# Antibody substitutions against a Rhodanobacter DUF3887 protein

The target is a DUF3887 domain-containing protein from an unclassified Rhodanobacter.

Target sequence: MSSKLLDDLDHGQYAAAGADFDTKMKVLTPERLQSFWEKLPERWGALGARDNARLVQKDGNDIVVTPLHFGDKVANAVVVCTPAGQISGFHVFLQP

Starting antibody Fv: VH: QVQLQQPGAELVKPGASVKLSCKASGYNLLALIFNWVKQRPGQGLEWIGNIFPVLGIAHYNEKFKNKATLTVDTSSSTAYMQLSSLTSDDSAVYYCANALLFFYYWGQGTLVTVSA VL: DIVMTQAAPSVPVTPGESVSISCRSSKSLDEDDPFGDLYWFLQRPGQSPQLLIYRISDRFSGVPDRFSGSGSGTAFTLRISRVEAEDVGVYYCLQSTSSPATFGAGTKLELK

Predicted structure:
């Protein structure tokens, strides 16, 4: 689920990327996802490799954290997956 | 839309502590980041810190690091800020503001009055 | 800490005029966080702040298009064309690219 979201974003498939969003997450339209995602390498450097994802389980949700390399910066992509198989959260945070 | 509920007012004595609440409704708490902001009467806004419930991580403005403690109760979708060792300088409106990605939603604020 | 300076503490305006509100940062904001490196908020009298502009120039949902943001580096501007009475209040810029997040001191928009 989270790797599909990130793969779709990497390949410019912004409508497909949001396919598993829950109802409230759909405020992130394909245009908003595109604007957000394409800004990251402008600000942080070219997107490179992903490190291995790690899974945290909390309150019945799967939280998948994937380190992303942008030039010499590293950011954590955090995806919240509900028991129903929907994405209810998506964040990208620059590591300190 | 995310909605944030804060109590309207708290009256407290100097030297005491108070625990302010911010209840998020209509959304998964783990998708949100809770920011706390202070505004003294007739003054501007100061960022106190935030808490990221999904990882349980809080960040503080150094100015407030010994004054404020941020926590979250994910089962009740409520974030808390505890203010300790209250003085008259702590009398202010305290806002919670949630970020969902780059969208900020504000609560109505809690007026804290520190009075003997 | 990044200091955000709003040089004008107040701006008197007549309804229908256009106005610009300035915000300057003590360091360039170009570098760290594409999510919300500069925001503009309006606080109307007796209300909590509300988001107008995020990422320097993007209008939040429901914000009229007479509000626009611009800028880069250390200099940022909120423009309000054809000011209406409901636009009265205090406008704050906020940077969140560097911890701690910091607000400007605010610029009060007043009717003449």
């Amino acid at each position: 689920m989270s790797s599909k979201l990130l793969d779709d974003l990497d390949h410019g498939q912004y409508a497909a990327a949001g396919a598993d969003f829950d109802t409230k997450m759909k405020v992130l339209t394909p245009e908003r996802l595109q604007s957000f995602w394409e800004k990251l390498p402008e600000r942080w450097g070219a997107l490179g490799a992903r490190d291995n994802a790690r899974l945290v389980q909390k309150d019945g949700n799967d939280i998948v954290v994937t380190p992303l390399h942008f030039g010499d910066k590293v950011a954590n992509a955090v995806v919240v997956c509900t028991p129903a198989g929907q994405i209810s959260g998506f964040h990208v945070f620059l590591q300190p | 839309q995310v909605q944030l509920q804060q109590p309207g007012a708290e009256l407290v004595k100097p030297g005491a502590s108070v625990k302010l609440s911010c209840k998020a409704s209509g959304y998964n708490l783990l998708a949100l980041i809770f920011n706390w902001v202070k505004q003294r009467p007739g003054q501007g806004l100061e960022w106190i810190g935030n808490i990221f419930p999904v990882l349980g991580i809080a960040h503080y403005n150094e100015k407030f690091k010994n004054k404020a403690t941020l926590t979250v109760d994910t089962s009740s979708s409520t974030a808390y800020m505890q203010l300790s060792s209250l003085t008259s300088d702590d009398s202010a409106v305290y806002y919670c503001a949630n970020a969902l990605l780059f969208f900020y939603y504000w609560g109505q604020g809690t007026l804290v009055t520190v009075s003997a | 800490d990044i200091v955000m300076t709003q040089a004008a503490p107040s701006v008197p305006v007549t309804p229908g005029e256009s106005v610009s509100i300035s915000c300057r940062s003590s360091k360039s904001l170009d570098e760290d966080d594409p999510f919300g490196d500069l925001y503009w908020f309006l606080q109307r009298p007796g209300q909590s702040p509300q988001l107008l502009i995020y990422r320097i120039s993007d209008r939040f949902s429901g914000v009229p298009d007479r509000f626009s943001g611009s800028g880069s580096g250390t200099a940022f501007t909120l423009r309000i064309s054809r000011v209406e009475a409901e636009d009265v209040g205090v406008y704050y810029c906020l940077q969140s690219t560097s911890s701690p997040a910091t607000f400007g001191a605010g610029t009060k928009l007043e009717l003449k």

All structures and outcomes here are computed predictions, and none reflects a measured affinity.

## The heavy-chain loops and the target's K24–L28 stretch

The first variant combines Y27R and F52Y in the heavy chain (HC; the light chain is LC, and each is numbered sequentially). HC Y27 lies against target K24 and M25 and hydrogen-bonds to the M25 backbone, while HC F52 rests on target H91 and F93. The pair ranks lower, so the starting design remains the incumbent. No reliable pose emerges. Arginine may be repelled by target K24, but either substitution could be responsible.

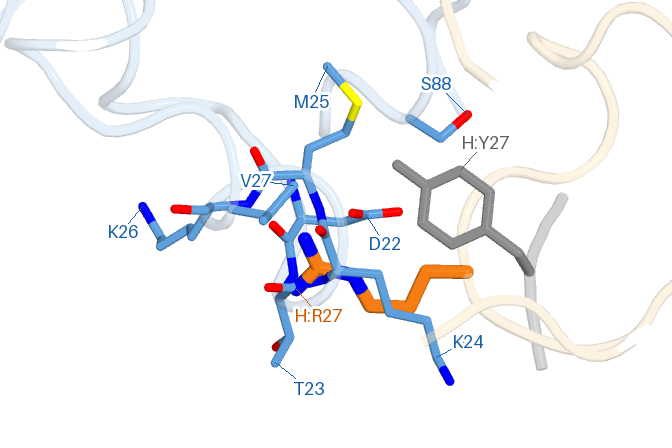
HC Y27R overlaid on the earlier pose near target K24 and M25, with the old side chain gray, the new one orange and target residues blue. The close-ups each come from a single predicted structure, whose polar contacts are dashed; the description keeps to bonds found in a majority of the models.

Next come HC V54P and HC L101Y. The valine touches target I63 and V78, and the leucine touches target L28 and F36. Together the substitutions are predicted to stabilize the complex, and both are carried forward. In a shifted pose, HC Y101 meets target M25, V27, L28 and H91 and hydrogen-bonds to the F90 backbone. HC P54 stays on target I63 and adds a backbone hydrogen bond to K58, while HC Y27 leaves target M25. Tyrosine plausibly suits a nonpolar site that also offers a backbone partner for its hydroxyl, and proline may steady its loop, though their contributions cannot be separated.

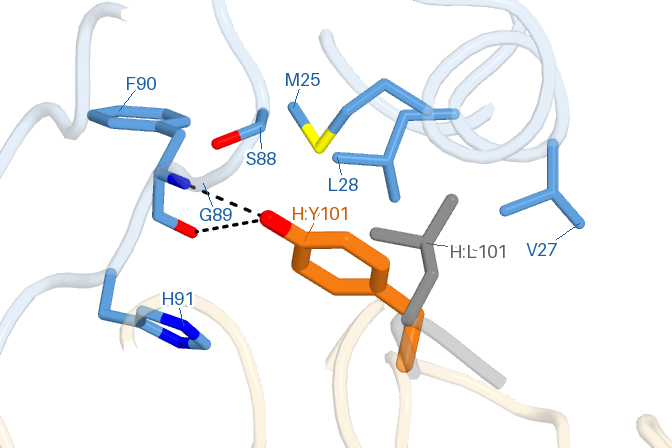
HC L101Y among target M25, V27, L28, F90 and H91, with the old binder overlaid on the new pose.

## CDR-L1 and CDR-H1

LC D33S removes an aspartate that forms a salt bridge with target R43. The ranking hardly moves, and the incumbent stays. Serine only grazes R43, while contacts appear elsewhere, including HC I33 against target F93. The salt bridge may be worth little, or the other changes may offset its loss.

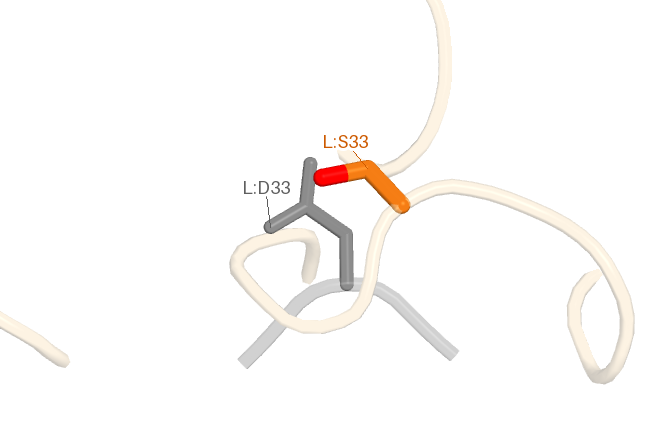
LC D33S with the old binder overlaid on the new pose and no target residue near enough to draw.

HC Y27A trims a ring that now leans on target K24 and hydrogen-bonds to D22. Predicted binding is about the same, so tyrosine is retained. Alanine scarcely reaches K24, and nearby contacts rearrange: HC N28 loses its hydrogen bond to target N61, while HC L30 and P54 settle against target V80. A large side chain appears dispensable at HC 27 in this pose.

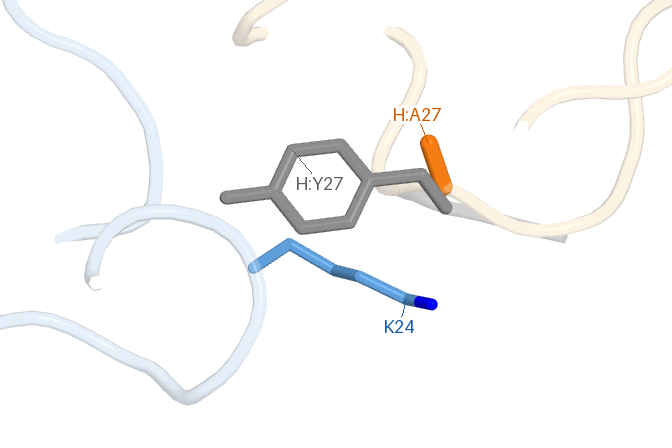
HC Y27A beside target K24, with the old binder overlaid on the new pose.

HC L30K is paired with LC D33G. The leucine sits against target K58 and N61, and the aspartate bridges to target R43. This variant is a far poorer predicted binder and is dropped. It cannot be placed on the target with confidence. Since serine is tolerated at LC 33, suspicion falls on the new lysine beside target K58, although glycine could also loosen the light-chain loop.

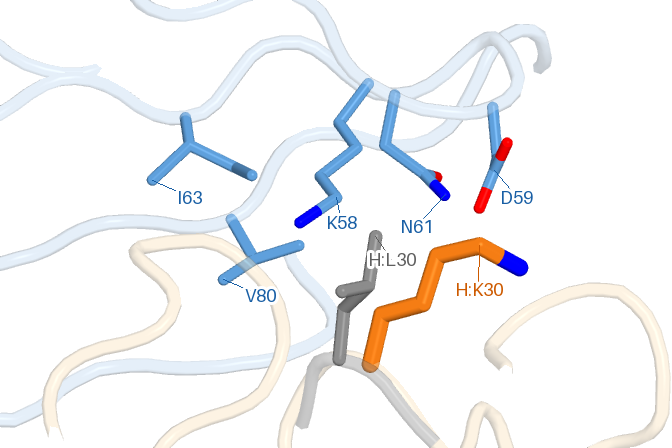
HC L30K with target K58, N61, I63 and V80.

HC A31S adds a hydroxyl to a residue that only brushes target S88, G89 and H91. The modelled interaction is essentially unchanged, and alanine stays. Serine hydrogen-bonds to the target's S88 backbone and, through its own backbone, to H91. Meanwhile HC L100 loses target K24 and HC Y101 loses target V27. Those losses, or the cost of stripping water from polar groups, may cancel the new bonds.

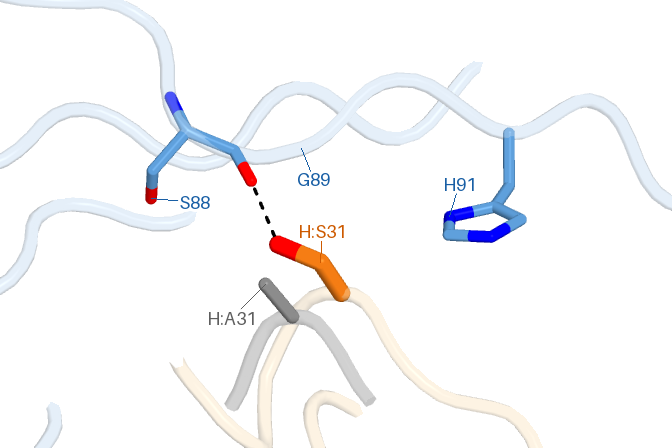
HC A31S next to target S88, G89 and H91.

## CDR-H3 and its neighbouring loops

One variant brings together HC Y27D, HC F52M, HC F102K and LC P34F. In the incumbent, HC Y27 contacts target D22 and K24, and HC F52 covers target V78, H91 and F93. HC F102 lies on target V27, L28 and R32, and LC P34 meets target F36. The combination is predicted to destabilize the complex severely and is set aside. With no dependable pose, the cause is uncertain. Lysine at HC 102 is a reasonable suspect, as it puts a positive charge beside nonpolar residues and an arginine.

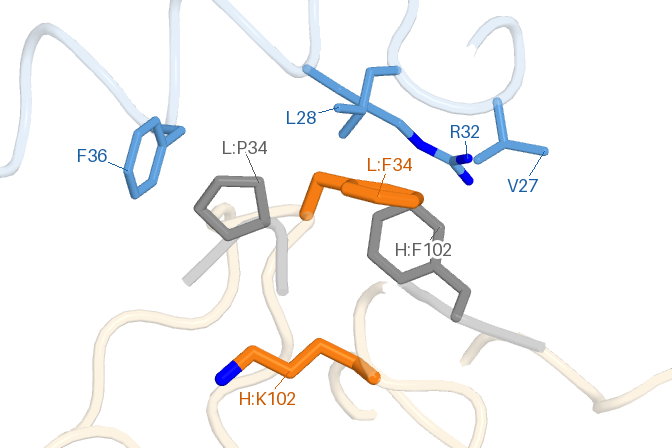
LC P34F and HC F102K with target V27, L28, R32 and F36.

The reversions HC P54V and HC Y101L arrive with HC F103S and LC I56V. HC P54 contacts target K58 and I63, HC Y101 fills the site between target M25 and H91, and HC F103 touches target V27. LC I56 has no lasting contact. The variant ranks far lower, leaving the incumbent in place. HC V54 keeps target I63 but lacks the K58 bond, HC L101 returns to target L28 and F36 without the F90 bond, and neither HC S103 nor LC V56 engages the target steadily. This fits the earlier gain from proline and tyrosine, though losing the ring at HC 103 may also matter.

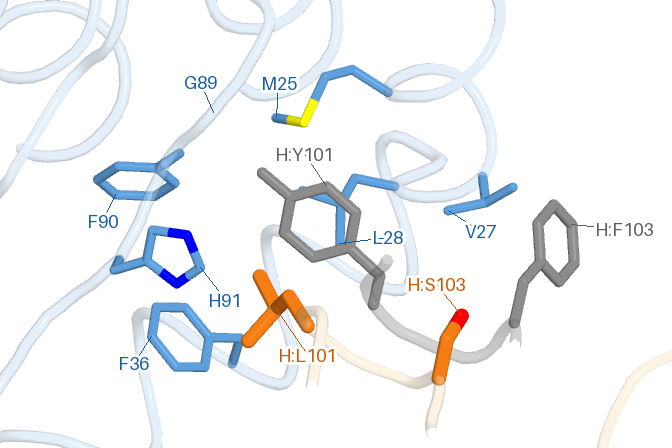
HC Y101L and HC F103S near target M25, V27, L28, F36 and F90.

HC P54E and HC Y101K put charges in place of the proline on target I63 and K58 and the tyrosine bonded to the target's F90 backbone. The modelled interaction gets much weaker, and neither is kept. No trustworthy pose is found. Burying lysine among target M25, V27 and L28 is probably costly, and glutamate gives up proline's constraint on the loop.

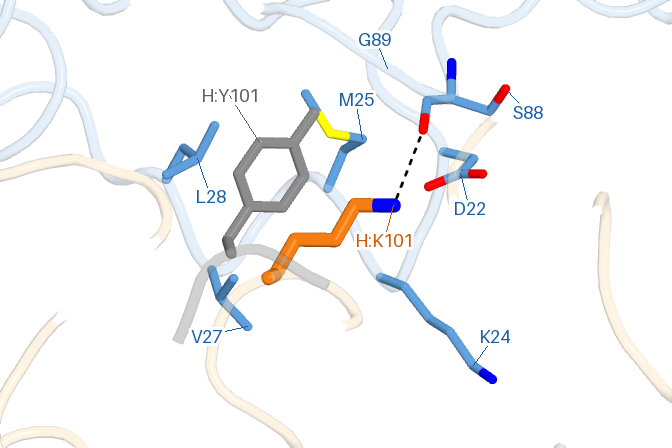
HC Y101K with target D22, K24, M25, V27 and L28.

## Around target D22 and S88, and the light-chain edge

HC Y27F, HC A31Q, HC F103L and LC D30L are tried together. Beforehand, HC Y27 contacts target D22 and K24, HC A31 barely reaches the target's S88 strand, HC F103 touches target V27, and LC D30 has no steady partner. The result is a better predicted binder, and all four enter the incumbent. HC Q31 lies against target K24 and S88, hydrogen-bonding to D22 and the S88 backbone. HC F27 keeps target K24, HC L103 keeps target V27, and LC L30 stays unengaged. Glutamine's reach between two target segments is an attractive explanation, but this variant does not isolate it.

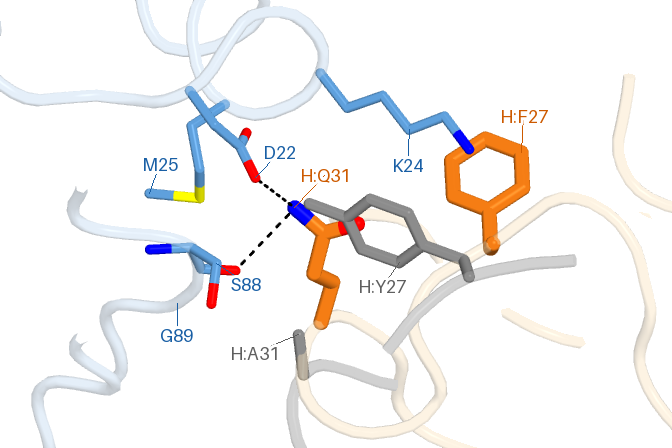
HC A31Q and HC Y27F beside target D22, K24 and S88.

LC L30K changes a leucine with no persistent target contact. The variant ranks level with the incumbent and is not adopted. Lysine finds no partner either, which suggests that this position contributed little to the preceding gain.

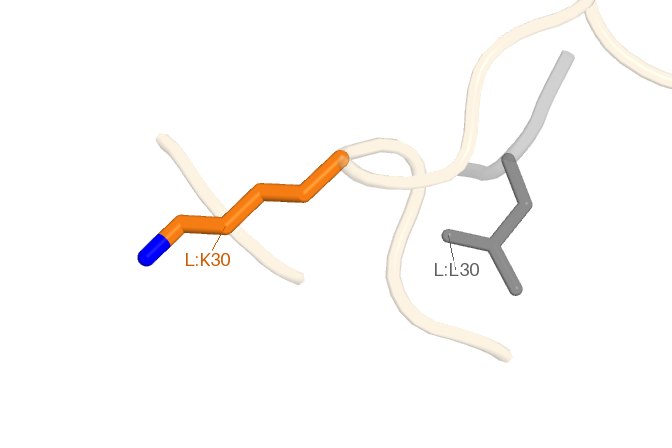
LC L30K with the old binder overlaid on the new pose and no target residue within drawing range.

HC Q31Y replaces the glutamine linking target D22 and S88. On its own, it is predicted to destabilize the complex greatly, so glutamine remains. Tyrosine touches target K24, V80 and S88 but loses the glutamine's hydrogen bonding. Because alanine and serine were accommodated in an earlier background, the penalty may reflect the ring's bulk as well as the missing bonds.

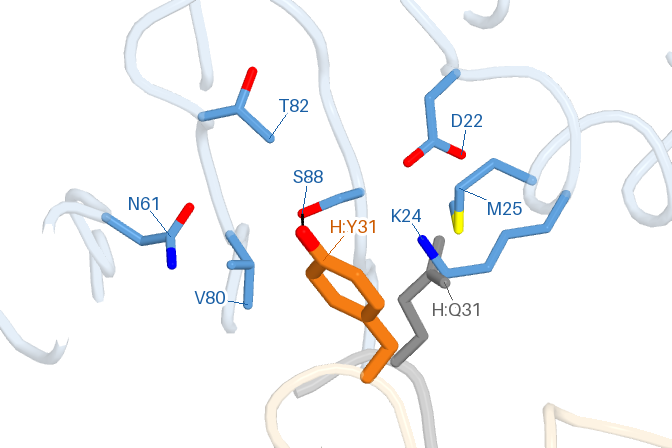
HC Q31Y among target D22, K24, V80 and S88.

## The loops facing target K58 and R43

HC G56D gives a side chain to a CDR-H2 position that has no steady contact with the target. The modelled interaction gets stronger, and this variant becomes the incumbent. HC D56 forms a salt bridge with target K58, while the backbone bond from HC P54 to that lysine disappears. The charge pairing apparently more than repays the loss.

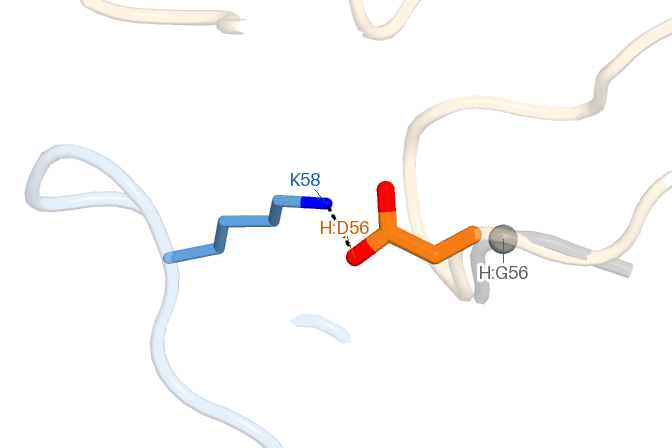
HC G56D and target K58.

LC D32N neutralizes an aspartate at the fringe of target R43 and W44. Predicted binding holds roughly steady, and aspartate is kept. Asparagine makes the same glancing contacts, so the charge here seems to matter little.

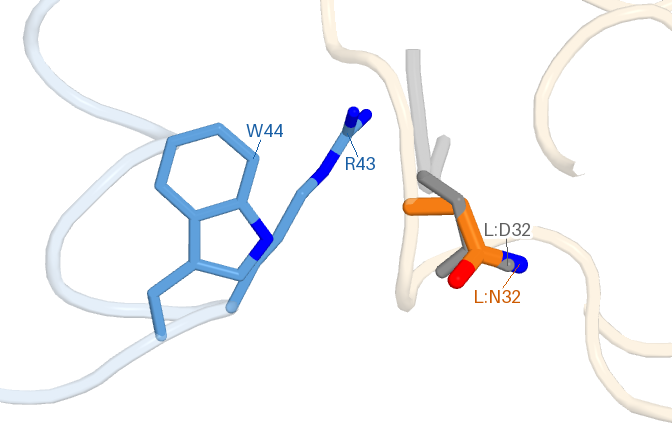
LC D32N near target R43 and W44.

HC P53V exchanges a proline whose backbone hydrogen-bonds to target K58. It ranks lower and is not carried forward. The bond survives, while HC L30 gains contact with target K58 and HC F27 loses target K24. These contacts do not clearly explain the result; proline may help hold CDR-H2 in shape.

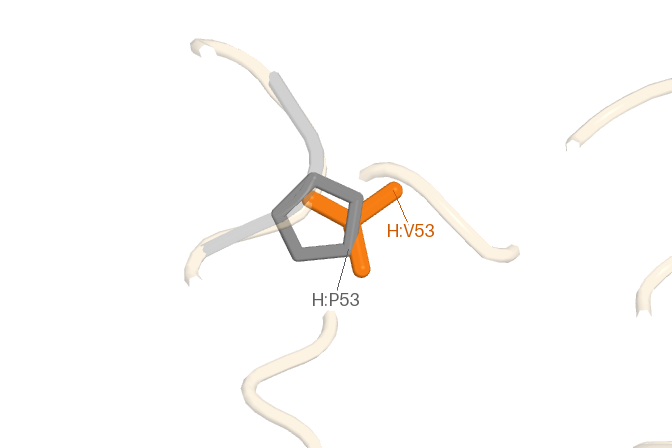
HC P53V, with no target residue close enough to be shown.

## The whole interface

The best design overall is the incumbent established by HC G56D, a far better predicted binder than the start, with a confidently modelled interface. It carries HC Y27F, A31Q, V54P, G56D, L101Y and F103L, plus LC D30L.

Final sequence: VH: QVQLQQPGAELVKPGASVKLSCKASGFNLLQLIFNWVKQRPGQGLEWIGNIFPPLDIAHYNEKFKNKATLTVDTSSSTAYMQLSSLTSDDSAVYYCANALYFLYYWGQGTLVTVSA VL: DIVMTQAAPSVPVTPGESVSISCRSSKSLLEDDPFGDLYWFLQRPGQSPQLLIYRISDRFSGVPDRFSGSGSGTAFTLRISRVEAEDVGVYYCLQSTSSPATFGAGTKLELK

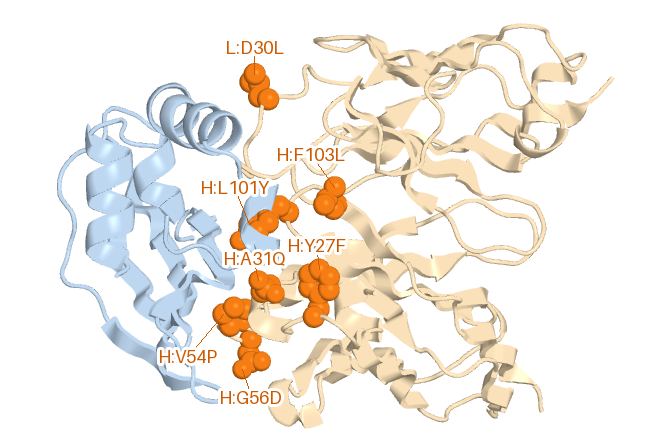
The final complex, with the target pale blue, the binder pale orange and side chains that differ from the start as orange spheres.

The predictions favor a largely nonpolar interface with well-placed polar anchors. Single substitutions give the clearest support to glutamine over tyrosine at HC 31, reaching target D22 and S88, to aspartate at HC 56, facing target K58, and to proline at HC 53. Tyrosine at HC 101 and proline at HC 54 are supported as a pair. Less directly, the models favor nonpolar side chains at HC 30 and 52 on the target's strands, HC 102 and 103 around target V27, and LC 34 and 35 at target F36.

There appears to be latitude at HC 27, which accepts alanine, and at LC 30, 32 and 33, where the single substitutions change little. The predictions argue against a bulky ring at HC 31 and valine at HC 53. They also caution against positive charges at HC 27, 30, 101 and 102, near the target's basic and nonpolar residues, although each of those appears only alongside other substitutions.